# Editing a minibinder against a LytTR family regulator

The target is a LytTR family transcriptional regulator from Siminovitchia.

Target sequence: MVKGVDAVKVNVNIDPNIKEDEIIISIKEMNTKVEKILSIITEEGANGVIPLQREERVYLVNPQEISHVFSEDNKCFAFRDKEKYRYKDTLKQFAERFRHNFMRISKYCVANISWMEYFEATFGGSLVVVFKNGEKEIVSRKYAKELKKALLKE

Starting binder: GPRLRTLRAEPGRADGRPVRIFTAHVVDRRGRRHRETEVVDADDSQPLYFAKKLDFMDRILARIAAQ

Folding the sequences together gives this model.
């Protein structure tokens, strides 16, 4: 007997004693249907939660958990919990969507301002931001200058 | 010329109002250390706060360079 299409098993467990709501999506591979579901969840649930991927799993992450987002090999990654996670859109799109708390600091990096601990200079004179998790990123003089010009002259 | 060592910002209060306290540690061209502070009004806008912090750094570096 040949099964045509396996039915999607759907379970909803209502339990007032859980600490937070959870949605688990178990699939063999990412597809456009699941992408639509994730889009609905991120638009309806908590505005600004971000789907991030690591090791075949998608996490819905609060932006406040992310220290910075960076471009590497034409892919975009968010740094969270000492690991990097794949972000599906571009660095430019991330910077535009989350400009309330995130700042483009270089061609390759957008930083969460609340995660910045301090700035230091390298012996070569480059400005570096040090995050509260110990990670470091270059702050481009060009981006720093443009930001100051735009915001301190409004 | 002078070089920034660190630039930090900490929350504080002045006359019951929330403020931010910027602190820069700078080394001048002779190797002498300078500690400079500035109190600014707290700002709800994160981009403006970031811009003010960088502006503080630039002003301190320029002033020490002129000494």
């Amino acid at each position: 007997m040949v099964k045509g299409v396996d039915a999607v098993k759907v379970n909803v467990n209502i339990d007032p004693n859980i600490k937070e709501d959870e949605i688990i999506i178990s699939i063999k591979e990412m597809n456009t249907k699941v992408e639509k579901i994730l889009s609905i969840i991120t638009e309806e649930g908590a505005n600004g939660v971000i789907p991030l991927q690591r090791e075949e799993r998608v996490y819905l992450v609060n932006p406040q958990e992310i220290s910075h987002v960076f471009s590497e090999d034409n892919k975009c990654f968010a740094f969270r919990d000492k690991e990097k996670y794949r972000y599906k859109d571009t660095l430019k799109q991330f910077a535009e969507r989350f400009r309330h708390n995130f700042m483009r600091i270089s061609k390759y990096c957008v930083a969460n301002i609340s995660w910045m601990e301090y700035f230091e200079a390298t012996f070569g004179g480059s400005l570096v931001v040090v995050f509260k998790n110990g990670e470091k990123e270059i702050v481009s003089r060009k981006y720093a200058k443009e930001l100051k010009k735009a915001l301190l002259k409004e | 010329g002078p070089r920034l060592r660190t630039l930090r910002a900490e929350p504080g209060r002045a006359d019951g109002r929330p403020v931010r306290i910027f602190t820069a540690h700078v080394v001048d061209r002779r190797g002498r250390r300078h500690r400079e502070t500035e109190v600014v009004d707290a700002d709800d806008s994160q981009p403006l706060y970031f811009a003010k912090k960088l502006d503080f750094m630039d002003r301190i570096l320029a002033r020490i360079a002129a000494q």

All structures and binding effects here are computed, and none has been measured experimentally.

## 1. Positions 5 and 48

What happens with methionine in place of Arg5, which grazes target Phe119, Glu120 and Ala121, and lysine in place of Leu48, which rests on target Leu151?

Predicted affinity decreases, so the starting design remains the reference, meaning the best so far. No reliable pose emerges. Putting a charge against Leu151 may be costly, but the edits cannot be separated.

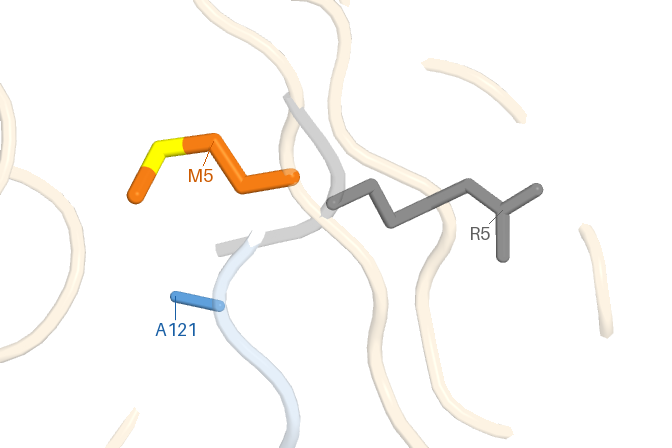
Methionine in place of Arg5 near target Ala121, with the old side chain gray, the new one orange and target residues blue. Only one of the repeated predictions is pictured each time, with dashes for its possible hydrogen bonds; the text follows the consensus of the predictions, so the two can differ.

## 2. Positions 26 and 46

Binder Val26 has no steady target contact, while Gln46 touches target Ile113. What follows from tyrosine in place of Val26 and leucine in place of Gln46?

The candidate scores far below the reference and cannot be placed with confidence. Tyrosine could disturb the binder's own fold at its second strand, though this is conjecture.

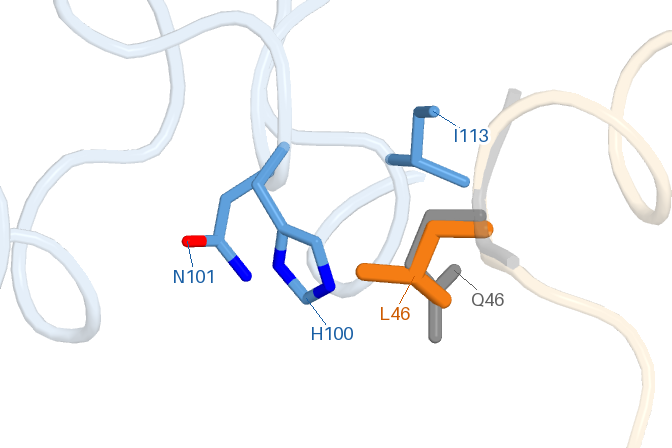
Leucine in place of Gln46, near target His100, Asn101 and Ile113.

## 3. Positions 51 and 58

In the binder's helix, Ala51 nestles against target Leu147, Leu151 and Leu152, and Asp58 forms a salt bridge with target Lys148. How about valine in place of Ala51 and tryptophan in place of Asp58?

The modelled interaction gets much weaker, leaving the pose uncertain. Valine may crowd the leucines, and tryptophan cannot form the salt bridge; either could matter.

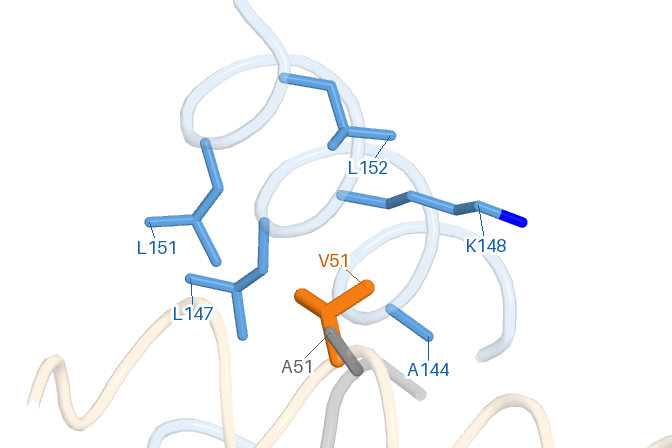
Valine in place of Ala51, near target Leu147, Leu151 and Leu152.

## 4. Positions 3 and 55

Binder Arg3 lacks a steady partner, whereas Asp55 touches target Leu152 and pairs with target Lys148. What do methionine in place of Arg3 and serine in place of Asp55 do?

They lower predicted affinity, and no dependable pose results. Losing the charge that complements Lys148 is a plausible cause, untested on its own.

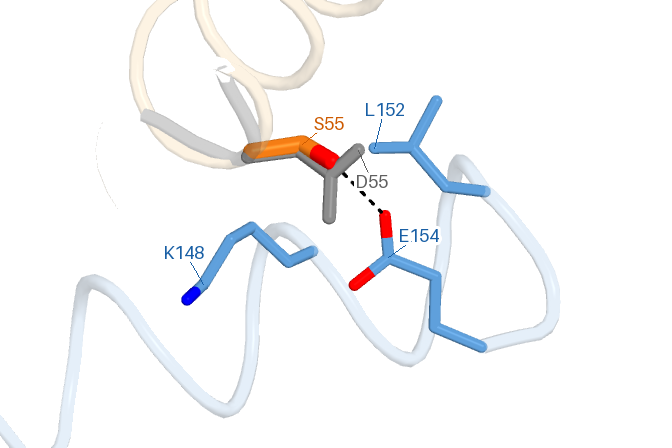
Serine in place of Asp55, near target Lys148, Leu152 and Glu154.

## 5. Position 54

Binder Leu54 lies against target Phe119, Ala144 and Lys148. Does valine in place of Leu54 make a difference?

Predicted affinity decreases sharply. The new contacts are uncertain, but valine is shorter and less comfortable in a helix, so it probably fills this space poorly.

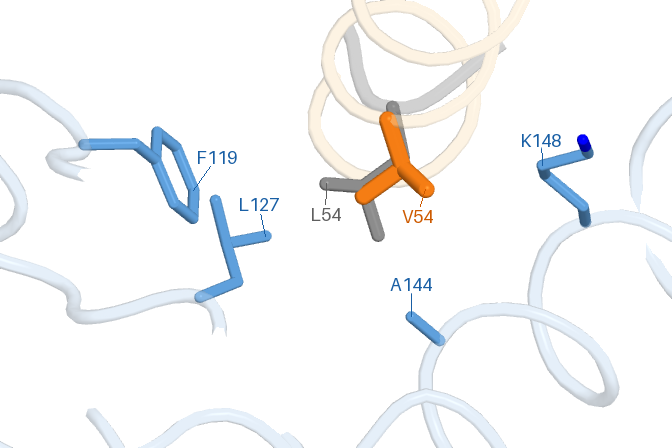
Valine in place of Leu54, among target Phe119, Leu127, Ala144 and Lys148.

## 6. Position 52

Binder Lys52 only brushes target Leu152. What comes of aspartate in place of Lys52?

This candidate scores far below the reference, without a trustworthy pose. So marginal a contact does not explain the drop; charge reversal or a less stable helix might.

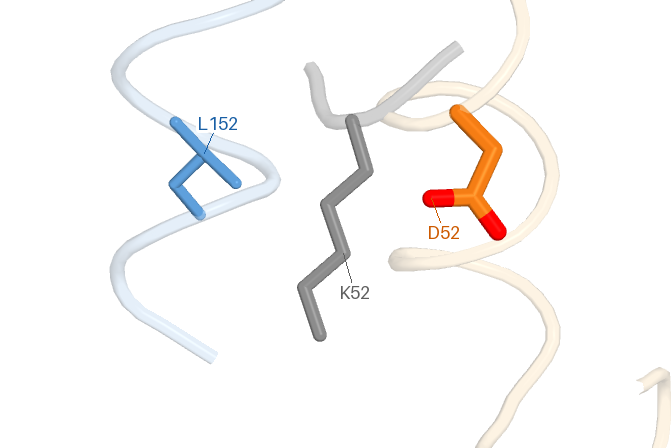
Aspartate in place of Lys52, beside target Leu152.

## 7. Positions 53 and 55

Binder Lys53 leans on target Phe119, and Asp55 on target Lys148 and Leu152. What about arginine in place of Lys53 with proline in place of Asp55?

The modelled interaction gets far weaker, and the placement is unreliable. Proline is the likelier culprit, since it removes the acid and tends to break helices, but arginine may contribute.

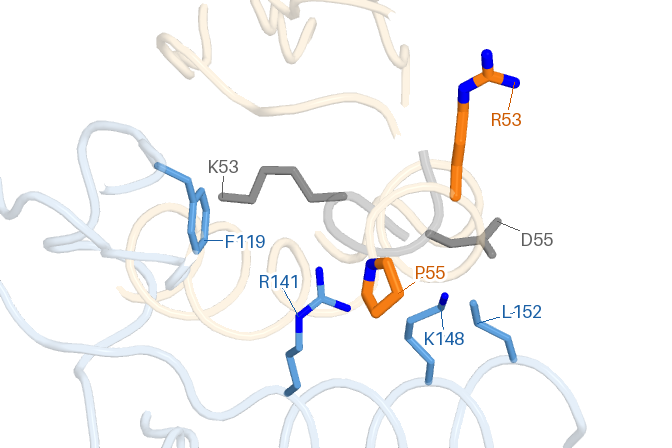
Arginine in place of Lys53 and proline in place of Asp55, laid onto the earlier pose near target Phe119, Lys148 and Leu152.

## 8. Position 4

On the binder's first strand, Leu4 contacts target Phe119. How does tyrosine in place of Leu4 fare?

There is a large decrease in predicted affinity. The larger, more polar side chain may fit badly, though there is no convincing pose to check.

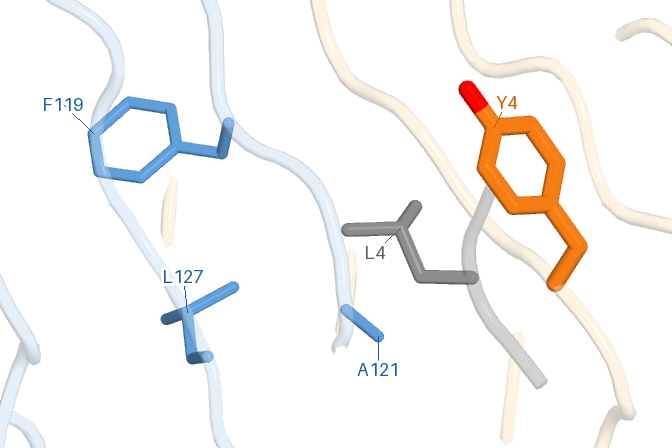
Tyrosine in place of Leu4, laid onto the earlier pose near target Phe119, Ala121 and Leu127.

## 9. Position 6

Binder Thr6 sits against target Tyr118. What would tyrosine in place of Thr6 do?

It scores far below the reference, still the starting design. No clear pose emerges; perhaps the bulky ring obstructs the strand's approach.

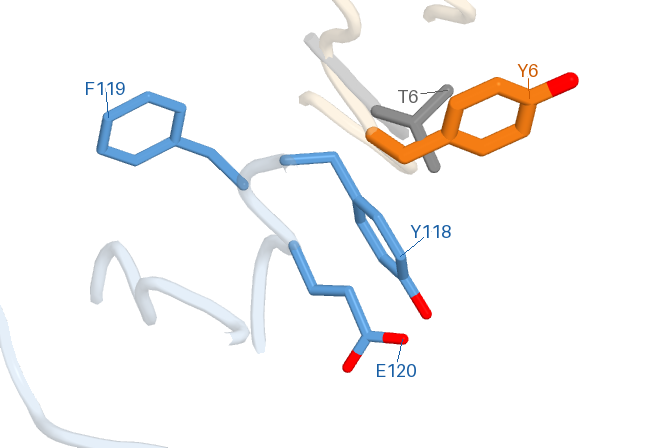
Tyrosine in place of Thr6, near target Tyr118, Phe119 and Glu120.

## 10. Positions 6 and 53

What of valine in place of Thr6, which touches target Tyr118, together with valine in place of Lys53, which touches target Phe119?

Predicted affinity increases greatly, and both edits enter the reference. Val53 keeps the contact with Phe119, while Val6 takes over from binder Leu7 in hydrogen bonding to that residue's backbone. Binder Leu4 gains a backbone bond to target Ala121, and binder Arg5 settles against target Tyr118 and Glu120. The strand appears to slide into a better pairing, although neither valine can be credited alone.

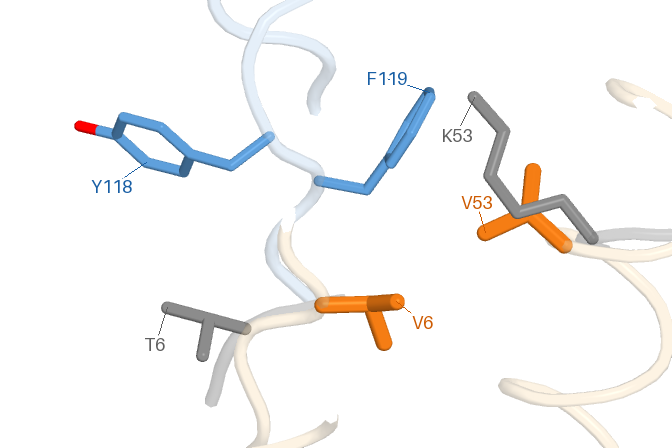
Valine in place of both Thr6 and Lys53, with target Tyr118 and Phe119.

## 11. Positions 8 and 46

Binder Arg8 now bonds to the backbone of target Glu117 and lies near the like charge of target Lys132; binder Gln46 still touches target Ile113. Where do leucine in place of Arg8 and methionine in place of Gln46 lead?

The modelled interaction gets weaker, so both are dropped. Leu8 keeps the backbone bond and reaches target Met116 and Phe119, while Met46 stays on Ile113. These contacts do not explain the loss.

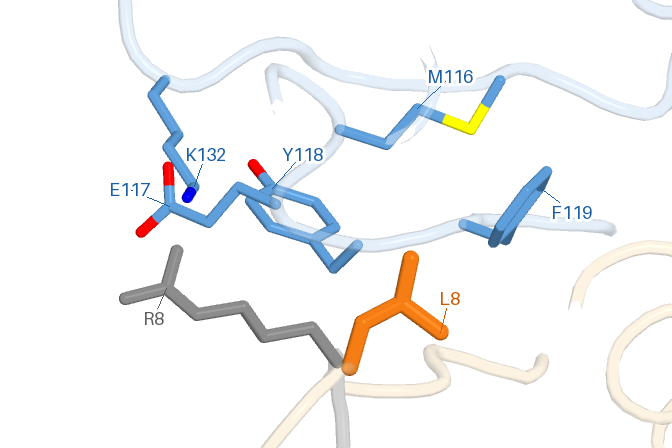
Leucine in place of Arg8, near target Met116, Glu117, Phe119 and Lys132.

## 12. Position 8

And phenylalanine in place of Arg8, starting from the same contacts with target Glu117 and Lys132?

The candidate scores above the reference and replaces it. Phe8 retains the backbone bond and lies against target Ile113, Met116 and Phe119, while binder Tyr49 and Phe50 lose touch with Ile113. Leucine also removed the positive charge, albeit alongside another edit, so the ring's fit on this hydrophobic patch probably matters beyond any relief of repulsion.

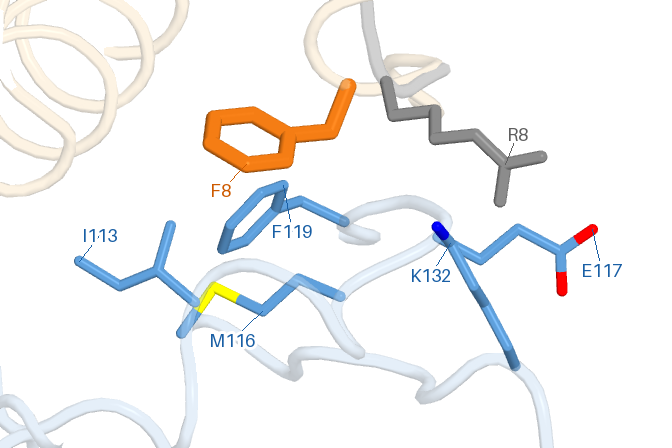
Phenylalanine in place of Arg8, near target Ile113, Met116, Phe119 and Lys132.

## 13. Position 49

Binder Tyr49 now has no lasting contact with the target. Does arginine in place of Tyr49 change anything?

Predicted affinity increases, and the edit is kept. Arg49 has no steady partner either, but binder Gln46 gains a hydrogen bond to target Ser114, and binder Pro47 and Phe50 meet target Ile113. Binder Leu48 leaves target Leu151. The benefit seems indirect, perhaps through a reseating of the helix.

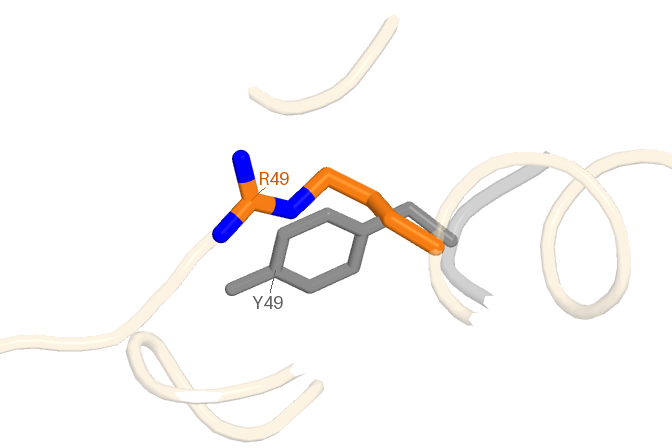
Arginine in place of Tyr49, with no target residue close enough to draw.

## 14. Position 50

Binder Phe50 is surrounded by target Met103, Ile105, Ile113, Met116, Phe119 and Leu147. How is tyrosine in place of Phe50 received?

It scores about level with the reference, which stays. The ring keeps the same neighbours, suggesting that the hydroxyl is tolerated without benefit, though binder Gln46 loses its bond to target Ser114.

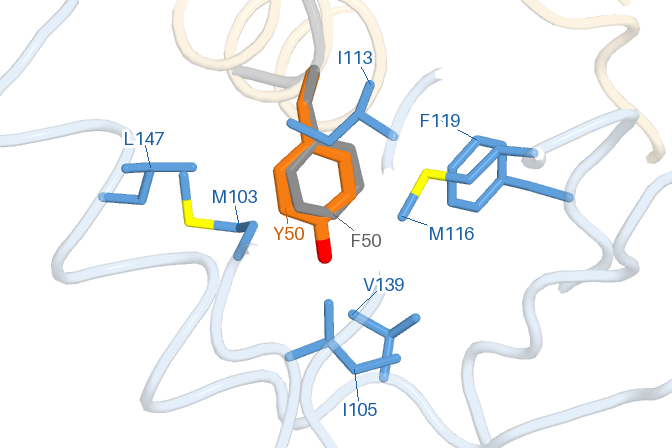
Tyrosine in place of Phe50, among target Met103, Ile105, Ile113, Met116, Phe119 and Leu147.

## 15. Position 3

Binder Arg3 now rests on target Thr122. What results from proline in place of Arg3?

Predicted affinity is essentially unchanged, and arginine remains. Pro3 touches target Ala121, Thr122 and Phe123, but binder Pro2 and Ala65 stop packing against Phe123, so gains and losses may cancel.

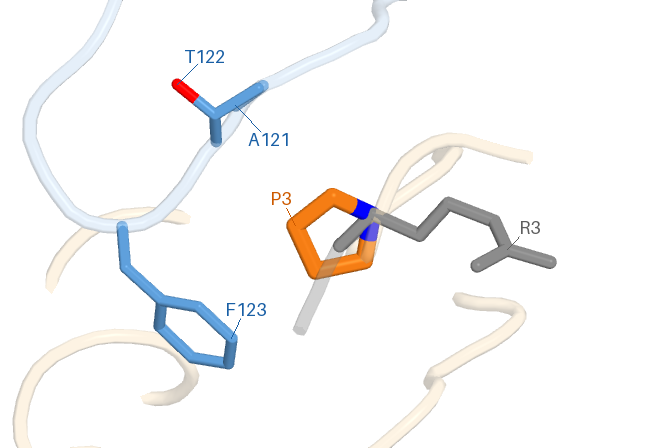
Proline in place of Arg3, beside target Ala121, Thr122 and Phe123.

## 16. Position 46

Binder Gln46 contacts target Ile113 and hydrogen bonds to target Ser114. What does leucine in place of Gln46 do by itself?

The modelled interaction holds about steady, and the edit is not adopted. Leucine touches target Asn101 and Ile113, possibly offsetting the lost bond. This casts suspicion on Tyr26 in the second candidate, although the reference differed then.

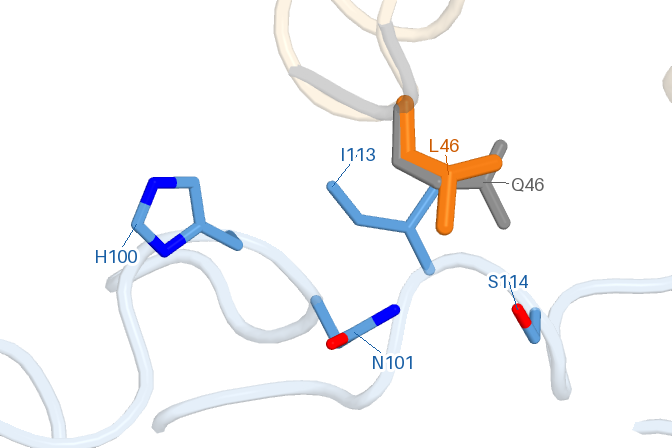
Leucine in place of Gln46, near target Asn101, Ile113 and Ser114.

## 17. Position 54

Binder Leu54 now lies against target Ala144 and Lys148. How does glutamine in place of Leu54 compare?

Predicted affinity decreases. Glutamine keeps both partners, but binder Pro47 parts from target Met103 and Ile113, and the bond to target Ser114 disappears. Taken with the valine result, this suggests that both leucine's reach and its nonpolar character matter.

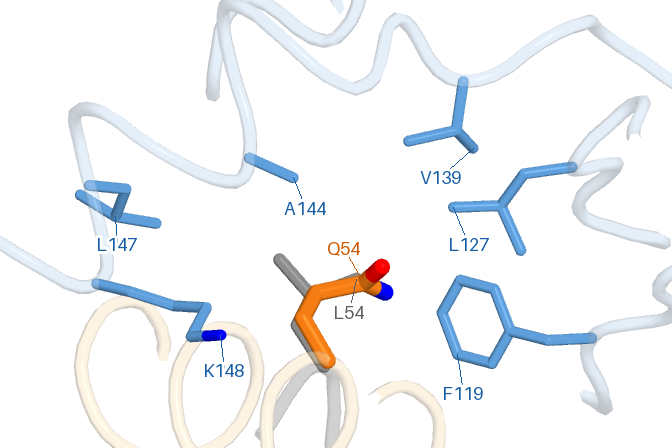
Glutamine in place of Leu54, near target Phe119, Ala144 and Lys148.

## 18. Position 7

Binder Leu7 leans on target Tyr118. What happens with phenylalanine in place of Leu7?

The candidate scores below the reference. Phe7 touches target Glu117 as well as Tyr118, but binder Phe8 loses its backbone bond, and both Phe8 and Phe50 leave target Ile113. The added bulk may lift this end of the strand.

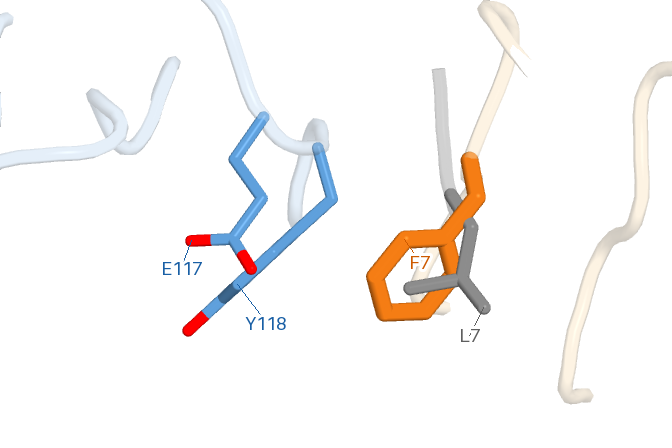
Phenylalanine in place of Leu7, beside target Glu117 and Tyr118.

## 19. Position 2

In a binder loop, Pro2 meets target Phe123 through packing and a backbone hydrogen bond. What about phenylalanine in place of Pro2?

Predicted affinity hardly moves, and the reference stands. Phe2 contacts target Thr122 and Phe123, perhaps compensating for the lost backbone bond and for binder Arg3 leaving Thr122.

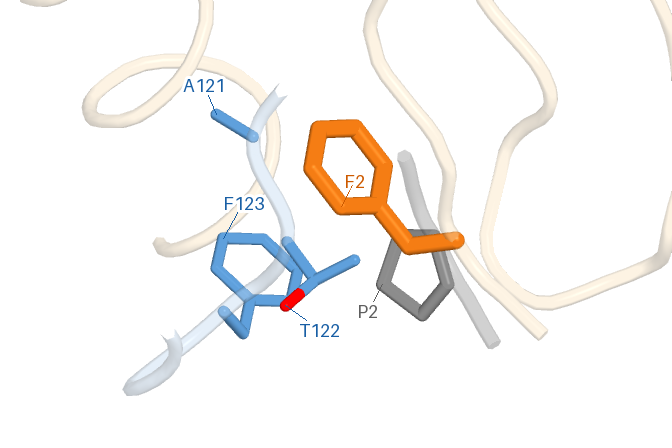
Phenylalanine in place of Pro2, near target Ala121, Thr122 and Phe123.

## What the target wants

The best design is candidate 13, which carries Val6, Phe8, Arg49 and Val53. It scores far above the start and has a confidently modelled interface.

Final binder: GPRLRVLFAEPGRADGRPVRIFTAHVVDRRGRRHRETEVVDADDSQPLRFAKVLDFMDRILARIAAQ

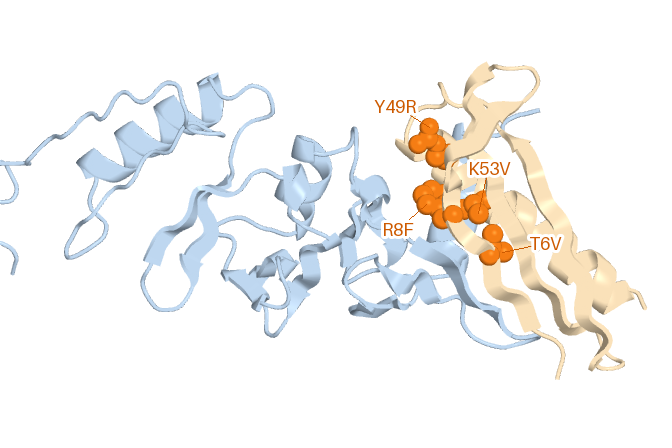
The final complex, with the target pale blue, the binder pale orange and side chains that differ from the start as orange spheres.

The predictions favor a binder whose backbone at positions 2, 4, 6 and 8 pairs with target Phe123, Ala121, Phe119 and Glu117. Along that stretch, Arg5 forms a salt bridge with target Glu120, and an aromatic ring at 8 covers target Ile113, Met116 and Phe119. Compact valines at 6 and 53 are favored as a pair.

On the helix, the preferred design has an aromatic at 50 in the target's hydrophobic patch, small alanine at 51, leucine at 54, and acids at 55 and 58 facing target Lys148. Arginine at 49 seems to help indirectly, while positions 2, 3 and 46 tolerate some change.

The predictions argue against aromatic bulk at 4, 6 or 7, a shorter or polar side chain at 54, and aspartate at 52. Enlarging Ala51 or removing either acid also looks unfavorable, though that evidence comes only from paired edits.